# Mutations in a nanobody designed against HypC

The target is the bacterial hydrogenase assembly protein HypC: MCLAVPSKIIKIKDSFATVEIDGVRKKASIMLLDDVKINDYVIVHAGFAISKLDKEIARQTIQDMRDMLEFNDKKNNAIKS

The starting nanobody, numbered sequentially along its chain, is: QVQLVESGGGLVQPGGSLRLSCAASGFTISDYVMTWVRQAPGKGPEWIATIIESGFTGYADSTKGRFTISRDNAKNTLYLQMTSLKPEDTALYYCARLAEGEDGFPSEEYRGPGTQVTVSS

The two are predicted to dock like this:
Amino acid sequence: MCLAVPSKIIKIKDSFATVEIDGVRKKASIMLLDDVKINDYVIVHAGFAISKLDKEIARQTIQDMRDMLEFNDKKNNAIKS
Amino acid sequence: QVQLVESGGGLVQPGGSLRLSCAASGFTISDYVMTWVRQAPGKGPEWIATIIESGFTGYADSTKGRFTISRDNAKNTLYLQMTSLKPEDTALYYCARLAEGEDGFPSEEYRGPGTQVTVSS
Repeated sequence: MCLAVPSKIIKIKDSFATVEIDGVRKKASIMLLDDVKINDYVIVHAGFAISKLDKEIARQTIQDMRDMLEFNDKKNNAIKS
Repeated sequence: QVQLVESGGGLVQPGGSLRLSCAASGFTISDYVMTWVRQAPGKGPEWIATIIESGFTGYADSTKGRFTISRDNAKNTLYLQMTSLKPEDTALYYCARLAEGEDGFPSEEYRGPGTQVTVSS
């Protein structure tokens, strides 16, 4: 089970967008949201952008997830060593 | 067995209203993203109204303000209320259960056979 990761809007065409999650680009429908713009952060569910996030909150969420993964890697390496 | 069956289509004059129903069986509609799709003869499909598990909804620009998607979880039925109908709304209307496709974009996992809506004087 993964935490919902904010996705960055990279490109918009009509009612769909290209979003980026950790360097990986995917398509998503933006039909559920109003006023979505390039560089906005969104939560994607089942291929739909379902909510916009404040950019500061989105960046902090991404950083917190990276910090958690880094902590787990250090703990796992220490156990093995 | 998953099944979707639409009803409520028909002939209506411009400016009229219709309510379409989509009876679902084999799954609980509130557990999935559900959408109404229309397809006019010789045209590609257009996703016009979507409701997600939480009940949040979204609409295509062409139908926003005129069409309303809803569901009755007790009856396991999806609805499309259409008002201010125009000749360009003439199409086969079907409901679909969506899932995330291979490229991340939603795809129709299951769909019904559809109900015809014809708007003509």

Every structure and every effect on binding here is computed rather than measured.

1. In the binder's CDR3, F105 rests against target F16, K27, A28 and S29 and makes a backbone hydrogen bond with K27. Which way does F105G shift affinity? Upward, by prediction, so this becomes the working design. Glycine gives up the packing but keeps the hydrogen bond, and binder D103 now lies against target K27. Removing the ring may let the loop settle more comfortably along this target strand.

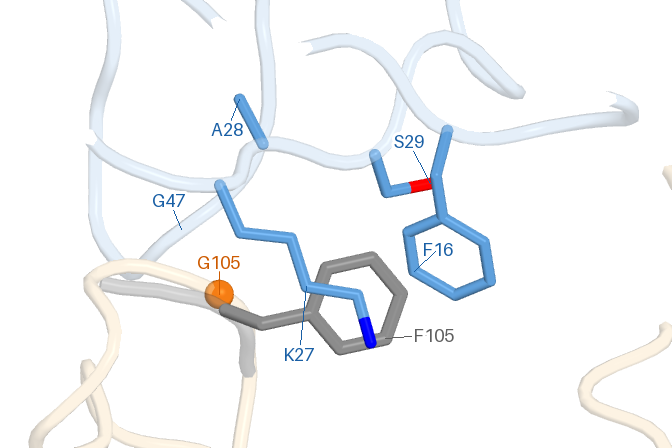
F105G beside target F16, K27, A28 and S29, with the old side chain gray, the new one orange and target residues blue. Dashes in these pictures mark polar contacts in a single prediction; the text counts only contacts that most of the models share.

2. In CDR2, binder G58 just grazes target M31 and L32. Does G58A damage binding? It does: predicted binding suffers badly, and glycine stays. No reliable bound arrangement emerges, so we can only infer that a methyl group has no room here, or that the backbone needs glycine's freedom.

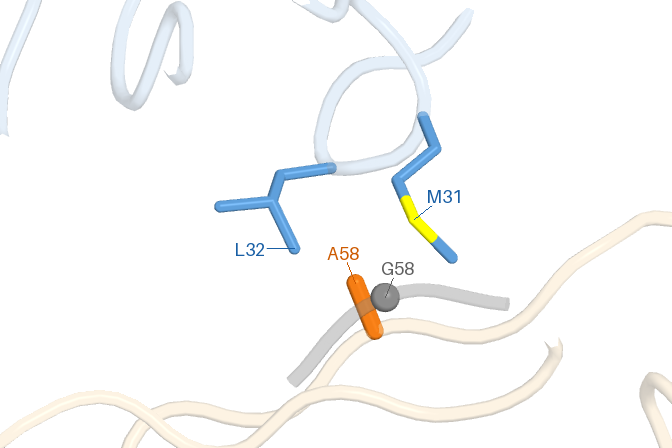
G58A with target M31 and L32.

3. Binder G104, in CDR3, brushes target K26, K27 and G47. Would G104L improve, impair or maintain binding? It likely impairs it severely. The binder can no longer be placed on the target with confidence. Leucine may crowd the target strand, or the loop may need a bend that glycine makes most easily.

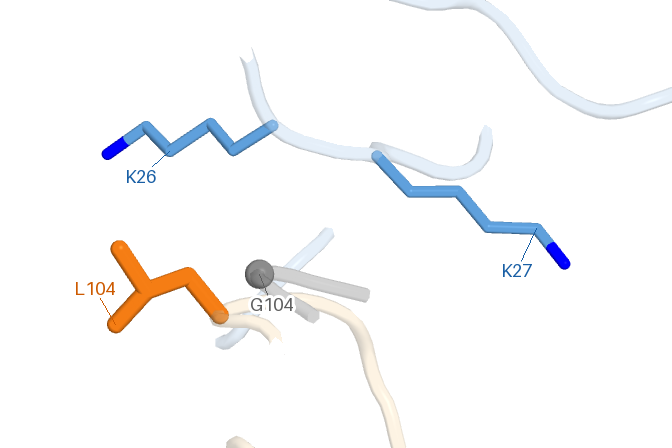
G104L with target K26 and K27.

4. In CDR1, binder V33 sits against target A46 and F48. Gain, loss or no change from V33M? A predicted loss. Methionine touches the same residues, so the contacts do not explain the result. Perhaps compact valine fills this space at less cost than a long, flexible chain.

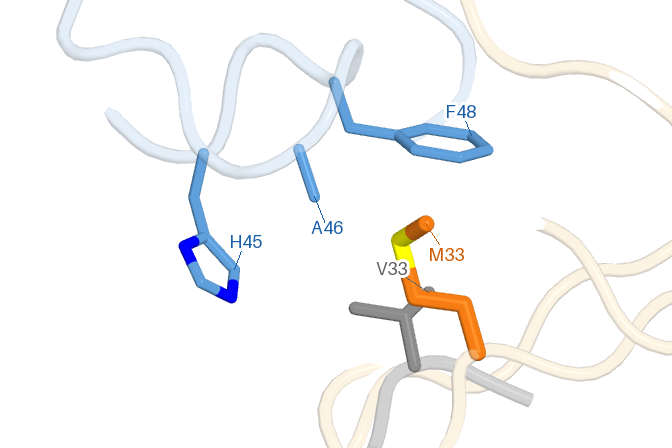
V33M with target H45, A46 and F48.

5. This round returns to binder G104 and its light contact with target K26, K27 and G47. What does G104P do to the strength of the complex? It is predicted to weaken it greatly, leaving no trustworthy structure to inspect. Proline restricts the backbone and removes its amide hydrogen, so the result fits the idea that this loop relies on a small, pliable residue.

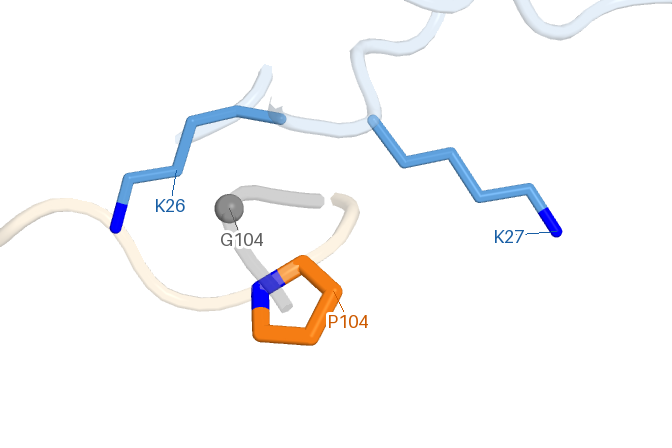
G104P with target K26 and K27.

6. Binder E53, in CDR2, both hydrogen-bonds to target H45 and leans against it. Does E53N impair binding? Yes, modelled binding is impaired. Asparagine keeps a hydrogen bond to the histidine but loses the packing. Glutamate's extra reach, and possibly its negative charge, seems to offer something beyond the hydrogen bond alone.

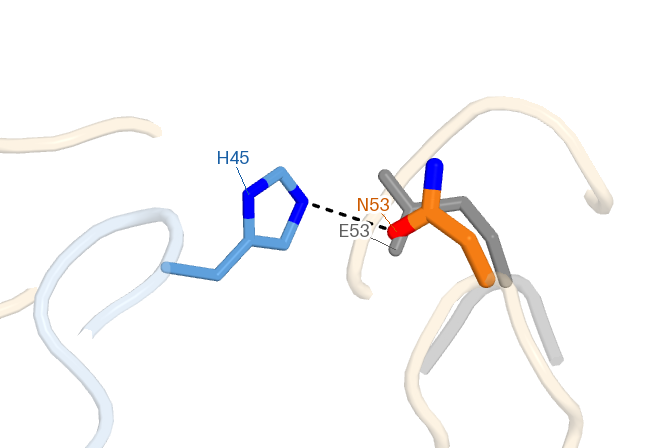
E53N with target H45.

7. Also in CDR2, binder T50 nestles against target L32 and F48. In which direction does T50Q move affinity? Sharply downward, the prediction says, and no dependable binding geometry remains. Glutamine is probably too long for this spot, and its polar amide would be poorly satisfied between leucine and phenylalanine.

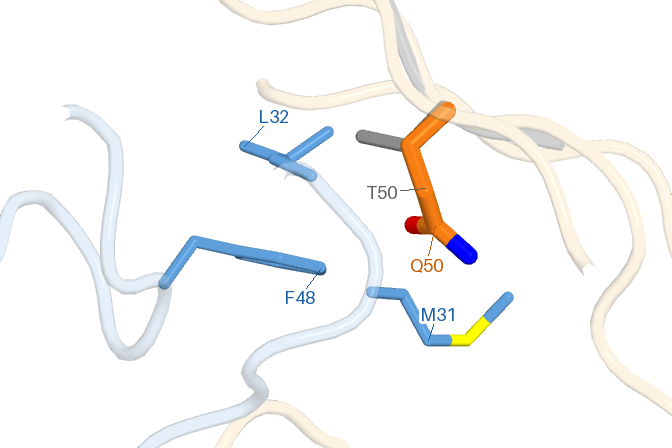
T50Q with target M31, L32 and F48.

8. Binder E100, in CDR3, forms a salt bridge with target K26 and touches A46. Does E100Y harm binding? It does; computed binding suffers. Tyrosine hydrogen-bonds to the backbone of target V44 and A46 and lies against H45, A46 and G47, but the salt bridge is gone. The new contacts apparently fail to repay the loss of the charge pair.

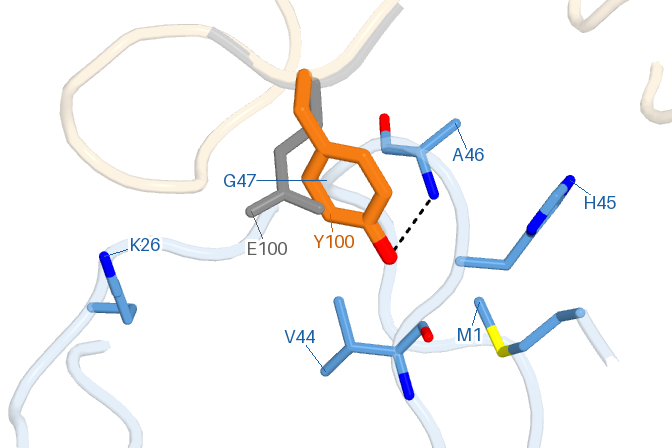
E100Y with target K26, V44, H45, A46 and G47.

9. Binder G105, carried forward from the first round, holds target K27 through a backbone hydrogen bond. Should we expect G105T to improve, impair or maintain binding? It likely impairs it. Threonine gains packing with target F16 and K27, but the hydrogen bond disappears, as does binder D103's packing against K27. As with phenylalanine, a side chain here may keep the loop from its best fit.

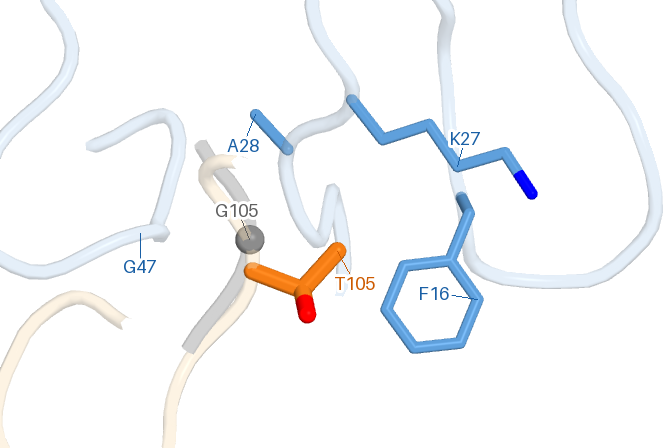
G105T with target F16, K27, A28 and G47.

10. Binder T50 still meets target L32 and F48. Is T50I a gain, a loss or neither? A loss, as modelled. Isoleucine keeps both partners, but packing is lost between binder V33 and target F48, binder E53 and target H45, and binder F56 and target L32. Binder V33 and I52 now touch target H45, while binder D61 comes close to the like-charged target D34. Taken with glutamine, this suggests that a larger residue unsettles the interface even when it is hydrophobic.

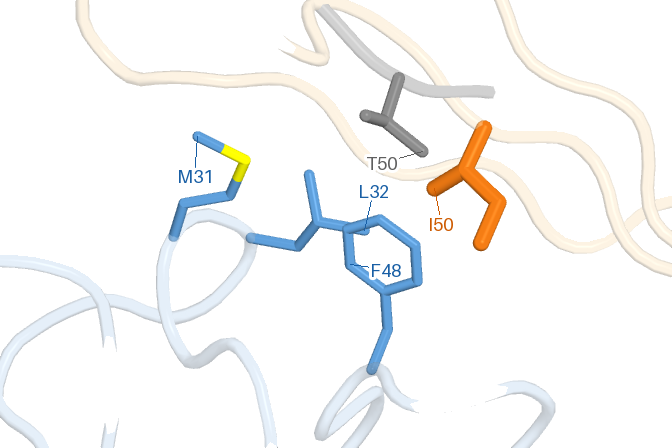
T50I with target M31, L32 and F48.

11. Binder F56, in CDR2, lies against target L32. What does F56M do to the complex? It strengthens it in the prediction, and the mutation joins the working design. Methionine keeps target L32 and also reaches target I50. Its flexible chain can plausibly follow this hydrophobic surface better than a rigid ring.

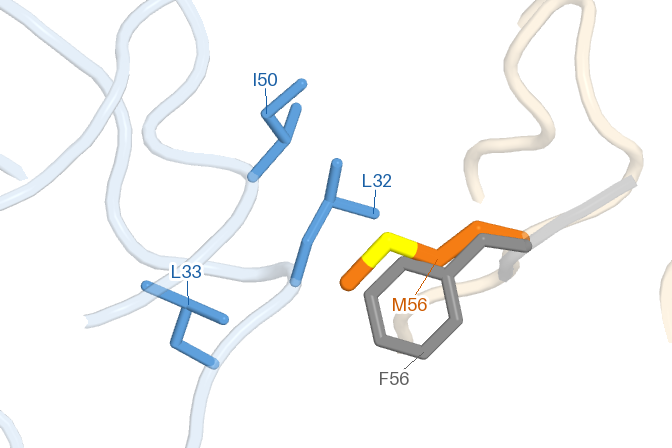
F56M with target L32, L33 and I50.

12. Binder G104 only skims target K26, K27 and G47. Does G104K impair binding? Yes, predicted binding weakens, though less drastically than with leucine or proline. Lysine only grazes target K27. Meanwhile binder E100 loses its salt bridge to target K26, and binder D103 and P106 lose their packing against target K27 and S29, respectively. Once more a side chain seems to disturb the loop, and a positive charge near the target's lysines may add to the cost.

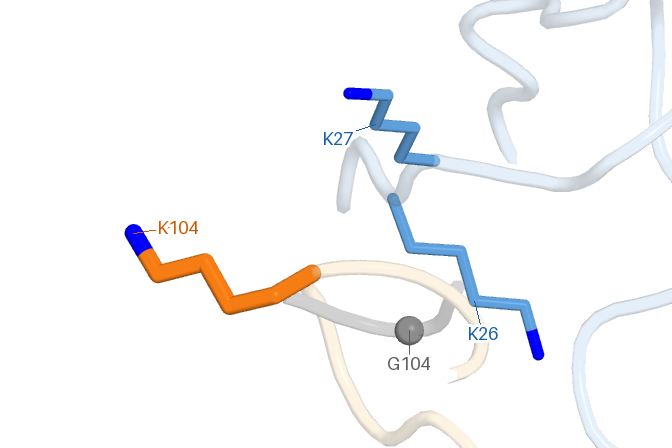
G104K with target K26 and K27.

13. Binder L98, in CDR3, presses against target F48. Which way does L98I take affinity? It likely rises, and the working design takes up the mutation. Isoleucine still meets target F48, and binder V33 picks up contact with target A46. Moving the branch closer to the backbone may help neighboring side chains fit together without adding volume.

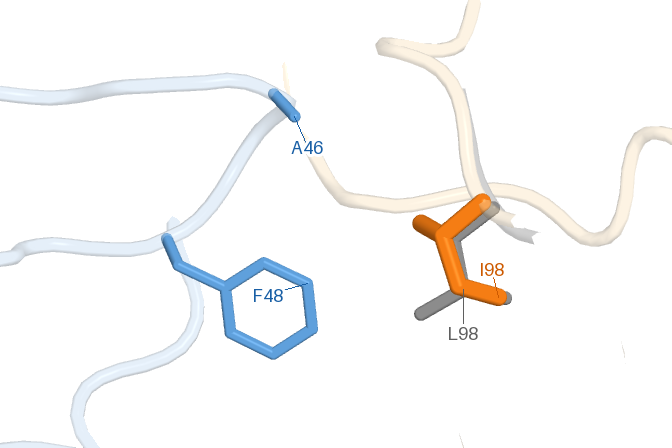
L98I with target A46 and F48.

14. Binder S30, in CDR1, has no lasting contact with the target. Does S30G damage binding? It doesn't; predicted binding is about the same, and the working design keeps serine. Glycine finds no steady partner either, as we would expect outside the interface. Binder P106 loses its contact with target F16, at no evident cost.

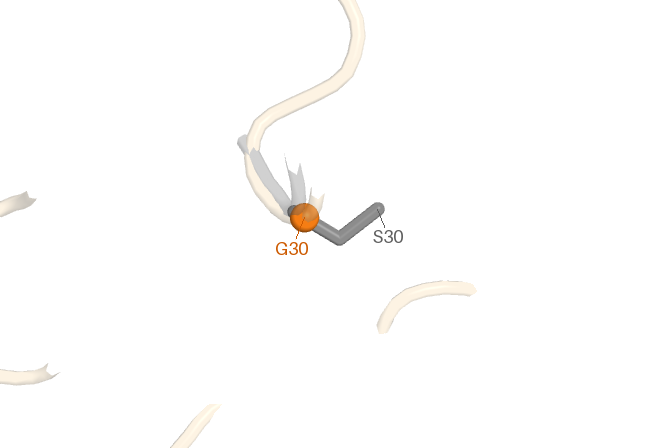
S30G, with no target residue near enough to be drawn.

15. Binder P106, in CDR3, sits among target F16, S29, G47 and F48. Will P106L improve, impair or maintain binding? It is expected to impair it. Leucine touches the same residues, but binder W47 parts from target F48, and binder D103 loses both its backbone hydrogen bond and its packing with target K27. Proline's ring probably holds the loop in a shape that supports those other contacts.

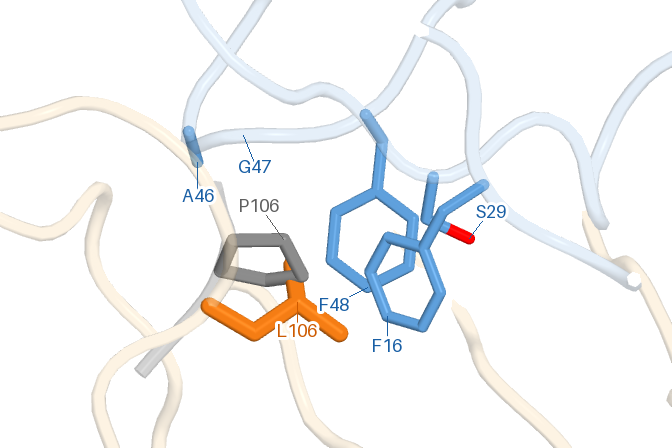
P106L with target F16, S29, G47 and F48.

16. Binder E53 still has its hydrogen bond and packing with target H45. Gain, loss or no change from E53I? A computed loss. Isoleucine makes no steady target contact, and although binder I52 gains target L32, binder V33 loses target A46. Together with asparagine, this suggests that the histidine is best met by a side chain that is both long and polar.

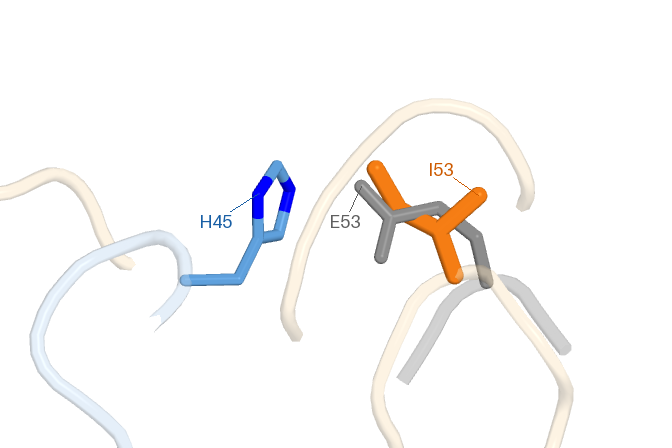
E53I with target H45.

The best design overall carries F105G, F56M and L98I. It is predicted to bind far better than the start, with moderate confidence in the modelled interface.

Its sequence is: QVQLVESGGGLVQPGGSLRLSCAASGFTISDYVMTWVRQAPGKGPEWIATIIESGMTGYADSTKGRFTISRDNAKNTLYLQMTSLKPEDTALYYCARIAEGEDGGPSEEYRGPGTQVTVSS

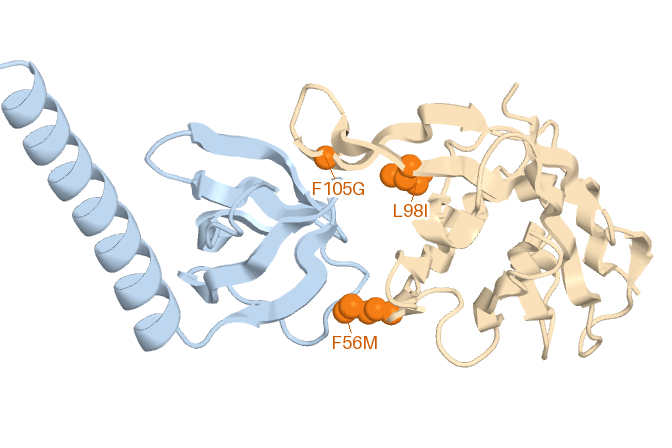
The whole final complex, with the target pale blue, the binder pale orange and the side chains that differ from the start as orange spheres.

What, then, does HypC want from a binder? The predictions favor closely fitted packing on its hydrophobic patch. Binder V33, W47, T50, I98 and P106 surround target F48, while binder T50, I52 and M56 between them cover target M31, L32 and I50. Shape appears to count for more than bulk: the favored binder residues are compact at 33 and 50, beta-branched at 98, and flexible and hydrophobic at 56.

Around that patch, the predictions favor glutamate at binder 53 for target H45 and at binder 100 for target K26. Binder K64 also forms a salt bridge with target D34, though no round tests it. Along the target strand, they favor backbone hydrogen bonds from binder D103 and G105 to target K27, with glycines at binder 104 and 105 and proline at 106. They argue against adding side chains at binder 58, 104 or 105, enlarging 33 or 50, replacing the proline with leucine, or trading the salt bridge at 100 for broader contact.